Engineer: The target is the co-chaperone DjlA N-terminal domain-containing protein from Magnetospirillum.

Target sequence: MFTKEFSLEQRIAACKMCYRMIVADHRVRETEHEILDDIELLMGLRGRISREDLAIAPDLAVFDTDRSRVAVMLQLFAVAFADRQIHDDELEILRRYAHAFGLTAEKFEEIATWGRRHSVLFEQARDIINV

Starting binder: GEERELRRRIASFLEAAQRIIERARRSDDPDLREDAAELREARSHWEERLERLFRRNASLATIRRVFDRAVDFLLRNYWDAWQATQEELQ

The two are predicted to dock like this:
């Protein structure tokens, strides 16, 4: 995953971005603690981020290269497609992040296409391992 | 019914993950042995996460979504360990 390339500050920001994307889906029935635990595992932050930290908006400026901006968007799309379909609420938040990063519409669609293709590959892998 | 089937699929996946952990732990490849340790920790996280959802009577739709995320996480982050096991089955 892309998180191995991130600094601590980038991982914290990515965690906040993921959290806000997930909770934007009003059909989410998981508790804040449950969502945070999953994201901590994903970002390699184990016990390093609190619910109080989530109240502070992500510092998008920590992604200060085009490479890092694309990398965090790829990571967010991977998370968004993890339960097999991206929801409109999640997609809207991802568009806002892309706009804040100055990414073109063409680059955003390229990243989204990657996310969807990754999801299809995952479905095939599930069939192979019979889950 | 539907809950029993979901529980069966979850158990089957966790058993498959456990077999991958055991094989990777014994590998001559140190990268696979490191993956085994990380995979064991992640498996425990997702097992506990799913058990907690059942205990609090979360909807089956919610439990299925979390299970899908667990499967995606383990496969995506530890694909080499999964592939090594598939090659041994051939």
């Amino acid at each position: 995953m892309f998180t191995k390339e991130f600094s601590l500050e980038q991982r914290i920001a990515a965690c906040k971005m993921c959290y806000r994307m997930i909770v934007a889906d009003h059909r989410v029935r998981e508790t804040e603690h449950e969502i945070l635990d999953d994201i901590e595992l994903l970002m390699g932050l184990r016990g390093r981020i609190s619910r109080e930290d989530l109240a502070i908006a992500p510092d998008l400026a920590v992604f200060d290269t085009d490479r890092s901006r694309v990398a965090v968007m790829l990571q967010l799309f991977a998370v968004a497609f993890a339960d097999r379909q991206i929801h409109d609420d999640e997609l809207e938040i991802l568009r806002r992040y892309a706009h804040a990063f100055g990414l073109t519409a063409e680059k955003f669609e390229e990243i989204a296409t990657w996310g969807r293709r990754h999801s299809v590959l995952f479905e095939q892998a599930r069939d192979i391992i019979n889950v | 019914g539907e809950e029993r089937e979901l529980r069966r699929r979850i158990a089957s996946f966790l058993e498959a993950a456990q077999r991958i952990i055991e094989r990777a732990r014994r590998s001559d490849d140190p990268d696979l042995r490191e993956d085994a340790a990380e995979l064991r920790e992640a498996r425990s996280h997702w097992e506990e996460r799913l058990e907690r959802l059942f205990r609090r009577n979360a909807s089956l739709a919610t439990i299925r979504r979390v299970f899908d995320r667990a499967v995606d996480f383990l496969l995506r982050n530890y694909w080499d360990a999964w592939q090594a096991t598939q090659e041994e089955l051939q």

Analyst: All structures and effects on binding discussed here are computed predictions, not measurements.

Engineer: What does R4A do in the binder's first helix?

Analyst: Predicted binding is essentially unchanged. Neither arginine nor alanine makes a steady contact with the target, and the starting design remains the current lead.

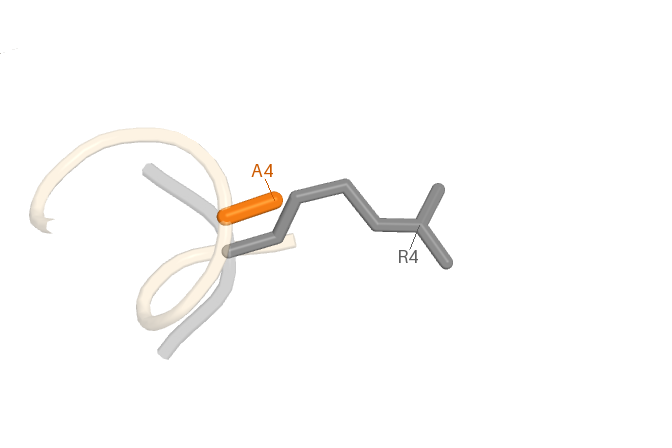
R4A, with the old side chain gray and the new one orange; target residues, blue in close-ups, are too distant to appear here. Each close-up shows one of several predicted models, with close polar atoms joined by dashes; some don't hold up in repeat predictions, and the text doesn't count them.

Engineer: And L53K, in helix 2?

Analyst: It is predicted to boost binding and becomes the current lead. Leucine only grazes target E34, whereas lysine forms a salt bridge with it. That charge pairing probably explains the gain, although other contacts shift: binder D35 gains a bridge to target K4, and binder R49 loses its bridges to target E30 and E34.

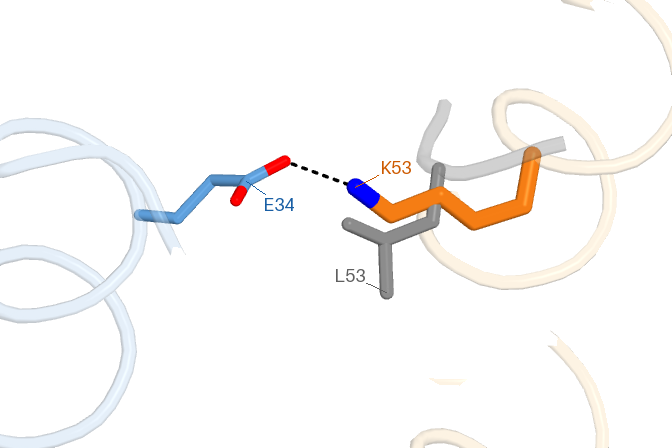
L53K beside target E34.

Engineer: What about F73L, in helix 3?

Analyst: This is predicted to diminish binding sharply. Phenylalanine rests against target L41 and L42, and with leucine the binder cannot be placed reliably. The smaller side chain may fill this hydrophobic patch poorly.

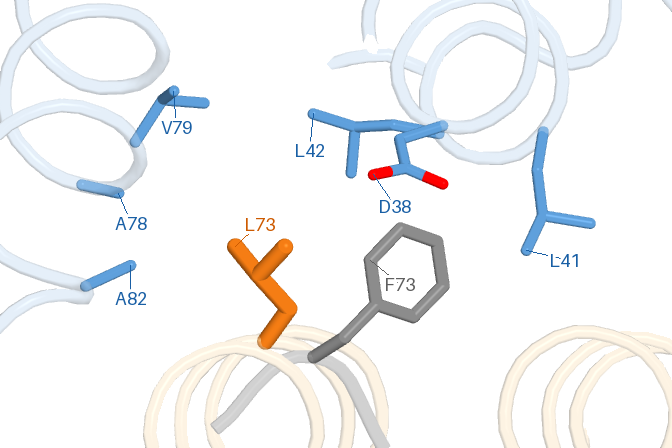
F73L among target D38, L41, L42, A78, V79 and A82.

Engineer: How does F13Y fare in helix 1?

Analyst: It too is predicted to diminish binding greatly. Phenylalanine contacts target V131, while the tyrosine variant has no dependable bound structure. Its hydroxyl may be unwelcome in nonpolar surroundings.

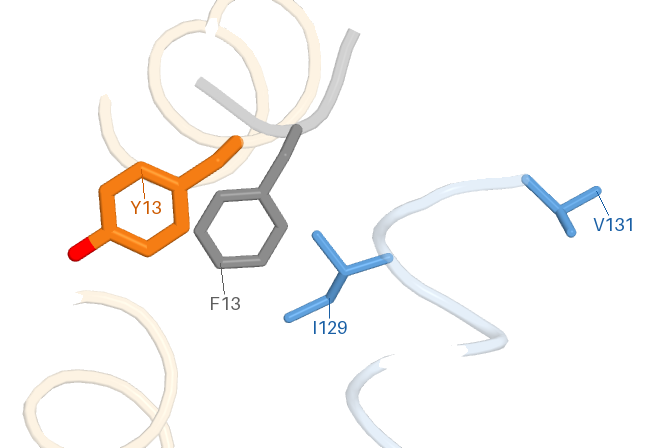
F13Y near target I129 and V131.

Engineer: And R49E/V71Q, across helices 2 and 3?

Analyst: The pair is predicted to diminish binding severely, leaving the binder's placement uncertain. In the current lead, R49 bridges to target D38 and hydrogen-bonds to the backbone of target E34, while V71 lies against target R126 and V131. An acid facing acids could hurt, as could a polar group at a nonpolar contact, but the trial cannot separate them.

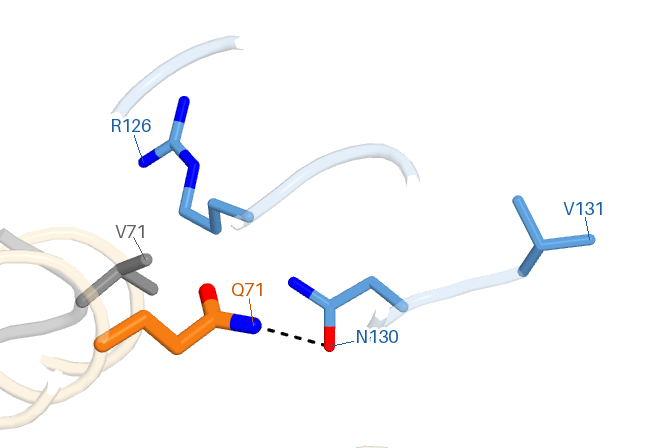
V71Q with target R126, N130 and V131.

Engineer: What happens with L75I, in helix 3?

Analyst: The substitution is predicted to boost binding and is carried forward. Isoleucine keeps leucine's contacts with target R126 and I129 and adds target F122, although binder D72 loses touch with target A82. Branching nearer the backbone may suit this surface better.

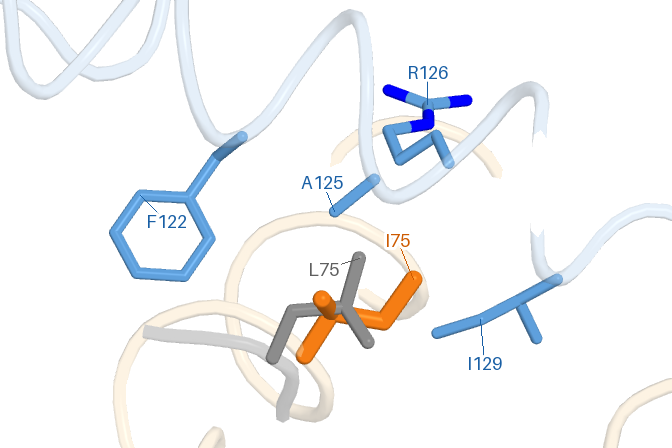
L75I with target F122, A125, R126 and I129.

Engineer: And D68R, on the same helix?

Analyst: It is predicted to diminish binding. Aspartate forms a salt bridge with target R126, whereas arginine puts a like charge beside it. The repulsion probably outweighs a new hydrogen bond from binder R76 to target S119.

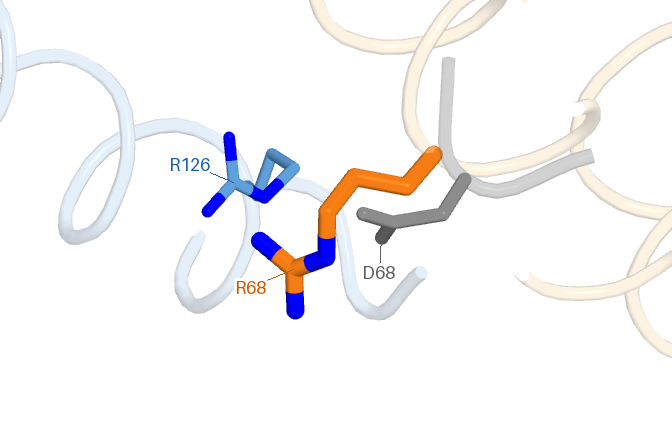
D68R beside target R126.

Engineer: What about R69K/Q86N, in helix 3 and the following loop?

Analyst: Together they are predicted to boost binding, so both join the current lead. Lysine keeps arginine's salt bridge to target E30 and trades target D38 for D83. Binder residue 86 only skims the target either way. Elsewhere, binder D68 gains a bridge to target R84, and binder D72 regains target A82. The rearranged charges may help, but neither substitution is tested alone.

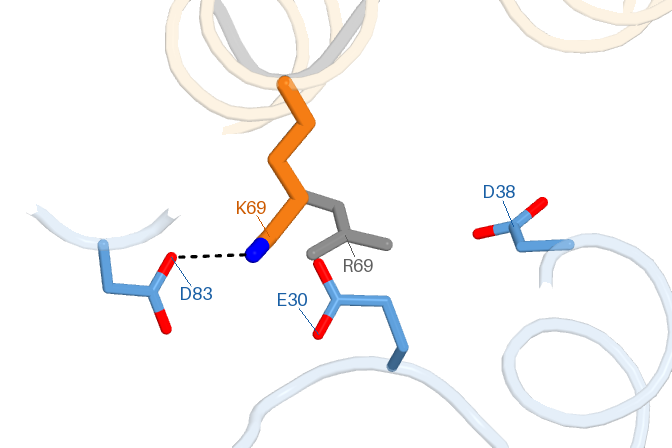
R69K with target E30, D38 and D83.

Engineer: How does A42I do in helix 2?

Analyst: It is predicted to diminish binding substantially. Isoleucine presses against target L41, which alanine hardly reaches, but binder D68, D72 and N77 lose their respective contacts with target R84, A82 and L42. The added bulk may shift how the binder sits.

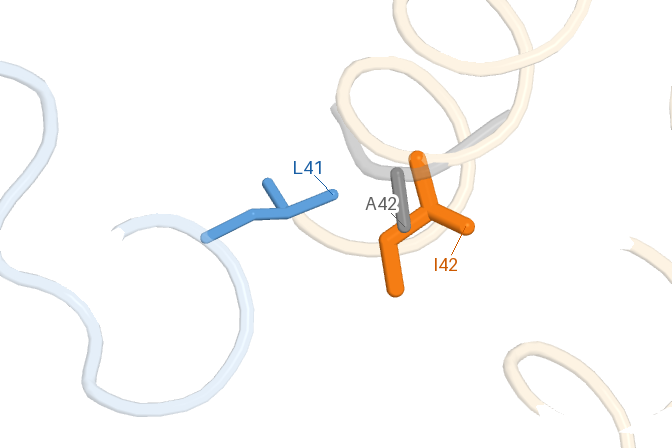
A42I beside target L41.

Engineer: And D68T/E88I, in helix 3 and the terminal loop?

Analyst: This combination is predicted to diminish binding. Threonine still touches target R126 but gives up aspartate's salt bridges to target R84 and R126, while binder residue 88 moves from target I128 to I129. Losing the acid is a plausible cause, consistent with D68R, though E88I may contribute.

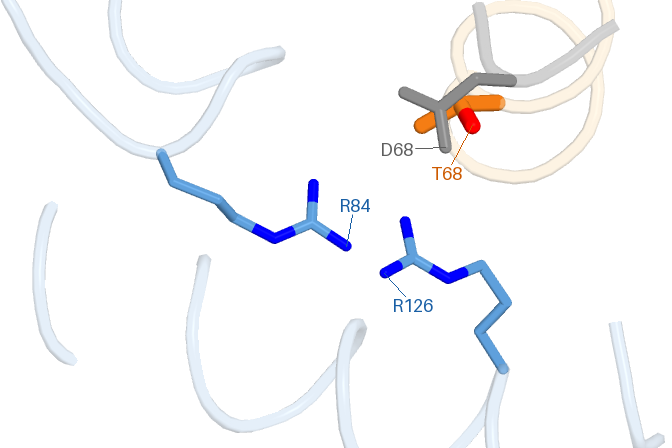
D68T with target R84 and R126.

Engineer: What does E41D do in helix 2?

Analyst: Predicted binding holds about level, and the current lead keeps glutamate. That residue contacts target L41 and bridges to target R46, which the shorter aspartate scarcely reaches. This salt bridge therefore seems dispensable.

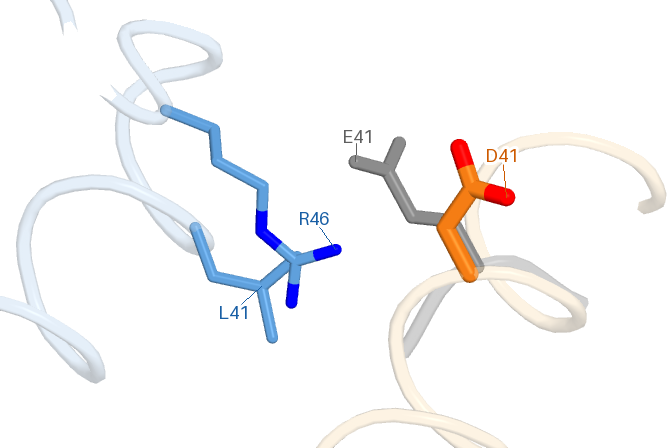
E41D with target L41 and R46.

Engineer: And F73Y, in helix 3?

Analyst: Tyrosine is predicted to diminish binding. It retains the contacts with target L41 and L42 and adds a hydrogen bond to the latter's backbone, so the contacts alone don't explain the loss. Stripping water from the hydroxyl may cost more than that bond returns.

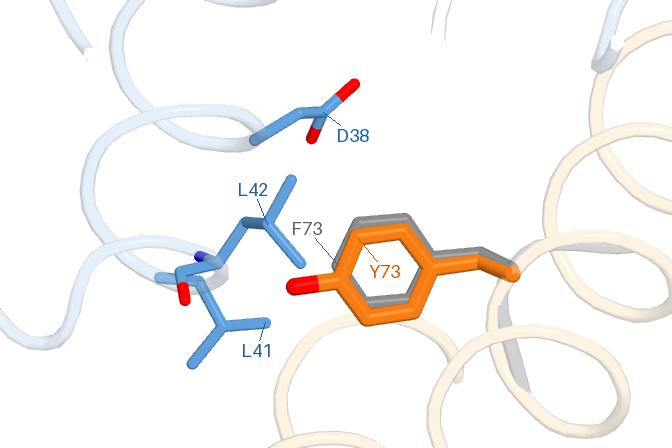
F73Y with target D38, L41 and L42.

Engineer: What about R9W, in helix 1?

Analyst: It is predicted to diminish binding. Both side chains merely brush target V131, offering no local explanation. The effect may be indirect, since binder E38 and D68 lose their bridges to target K4 and R84, and binder N77 leaves target L42.

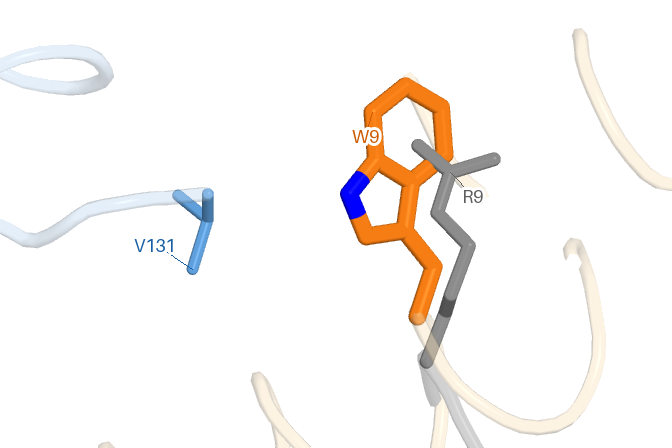
R9W near target V131.

Engineer: And E34T, in the binder's second helix?

Analyst: No real change in binding is predicted, so the current lead stands. Glutamate makes only glancing contact with target K4, and threonine has no steady partner. Binder E38 also loses its bridge to target K4, apparently at little cost.

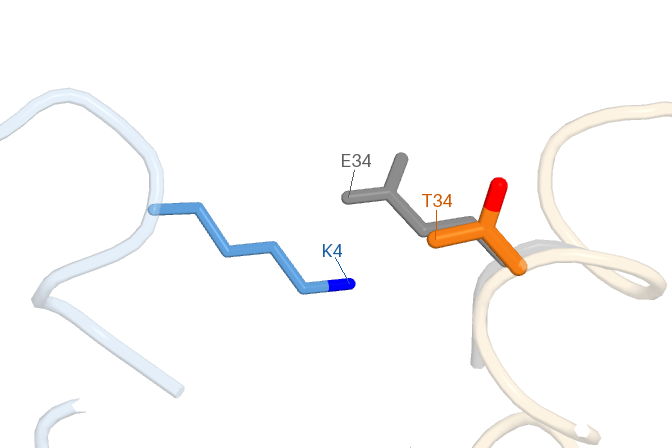
Binder E34T near target K4.

Engineer: How about R9I/L89Y, in helix 1 and the terminal loop?

Analyst: These are predicted to diminish binding. Binder L89 nestles against target A125, I128 and I129, and binder R9 grazes target V131, but neither replacement holds a steady contact. The lost hydrophobic packing is a likely cause, though R9W suggests position 9 can matter too.

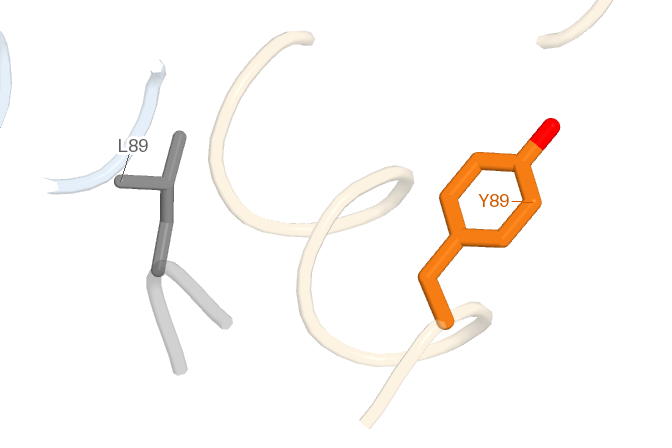
L89Y, with the old binder laid onto the new pose and no target residue near enough to draw.

Engineer: And E34Q/R49K, both in the binder's helix 2?

Analyst: They are predicted to diminish binding steeply. Glutamine has no steady contact, and binder E38 loses its bridge to target K4. Lysine keeps arginine's bridge to target D38 but loses contact with target E34. Since E34T has similar contact effects without a penalty, suspicion falls on R49K, though it isn't isolated.

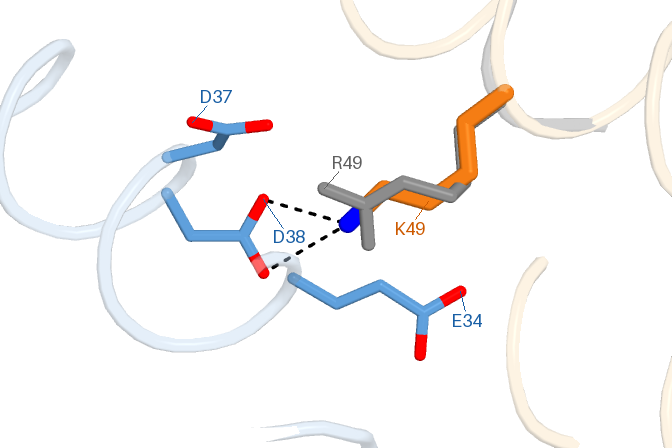
R49K with target E34, D37 and D38.

Engineer: What does D72N do in helix 3?

Analyst: Binding is expected to stay much the same, and the substitution is not kept. Aspartate sits against target A82, while asparagine hydrogen-bonds to that residue's backbone and to target R126. Such bonds may simply replace ones made with water.

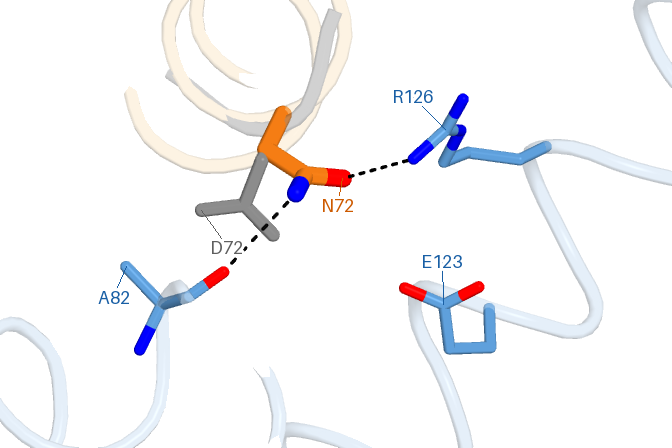
D72N with target A82, E123 and R126.

Engineer: And N77K, on that helix?

Analyst: Lysine is predicted to diminish binding heavily. It keeps asparagine's contact with target L42 and adds a hydrogen bond to its backbone. Binder E38 loses its bridge to target K4, and binder K69 its packing against target E30, but other contacts appear, so the size of the loss is unexplained.

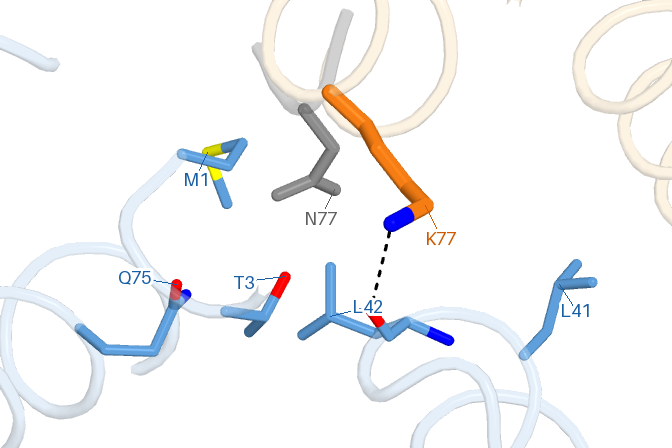
N77K among target M1, T3, L41, L42 and Q75.

Engineer: Which design comes out best overall?

Analyst: L53K/R69K/L75I/Q86N, which is predicted to boost binding greatly over the start and has a confidently modelled interface.

Final binder: GEERELRRRIASFLEAAQRIIERARRSDDPDLREDAAELREARSHWEERLERKFRRNASLATIRRVFDKAVDFLIRNYWDAWQATNEELQ

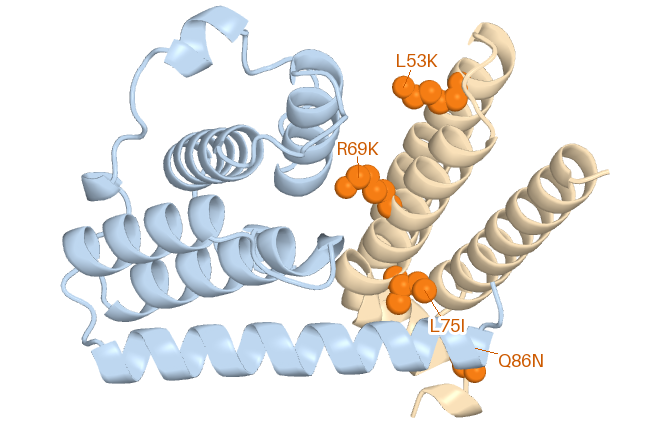
The final complex, with the target pale blue, the binder pale orange and side chains that differ from the start as orange spheres.

Engineer: So what does this target want from a binder?

Analyst: The predictions favor closely fitted nonpolar side chains on two patches. Binder F73 covers target L41 and L42, while binder F13, V71, I75 and L89 gather along the stretch from target A125 to V131. Phenylalanine is preferred at binder positions 13 and 73, and isoleucine over leucine at 75.

They also favor complementary charges. Binder R49, K53 and K69 meet the target's acidic E30, E34, D38 and D83, and binder D68 pairs with target R84 and R126. The evidence for binder positions 49, 69, 71 and 89 is less direct, because it comes from paired substitutions.

On the binder, the predictions argue against hydroxyls on those two phenylalanines, leucine at 73, a positive charge at 68, lysine at 77, and the bulk of isoleucine at 42 or tryptophan at 9. Positions 4, 34, 41 and 72 tolerate the single substitutions tried. An added hydrogen bond is no guarantee of better predicted binding, and matching shape and charge appears to count for more.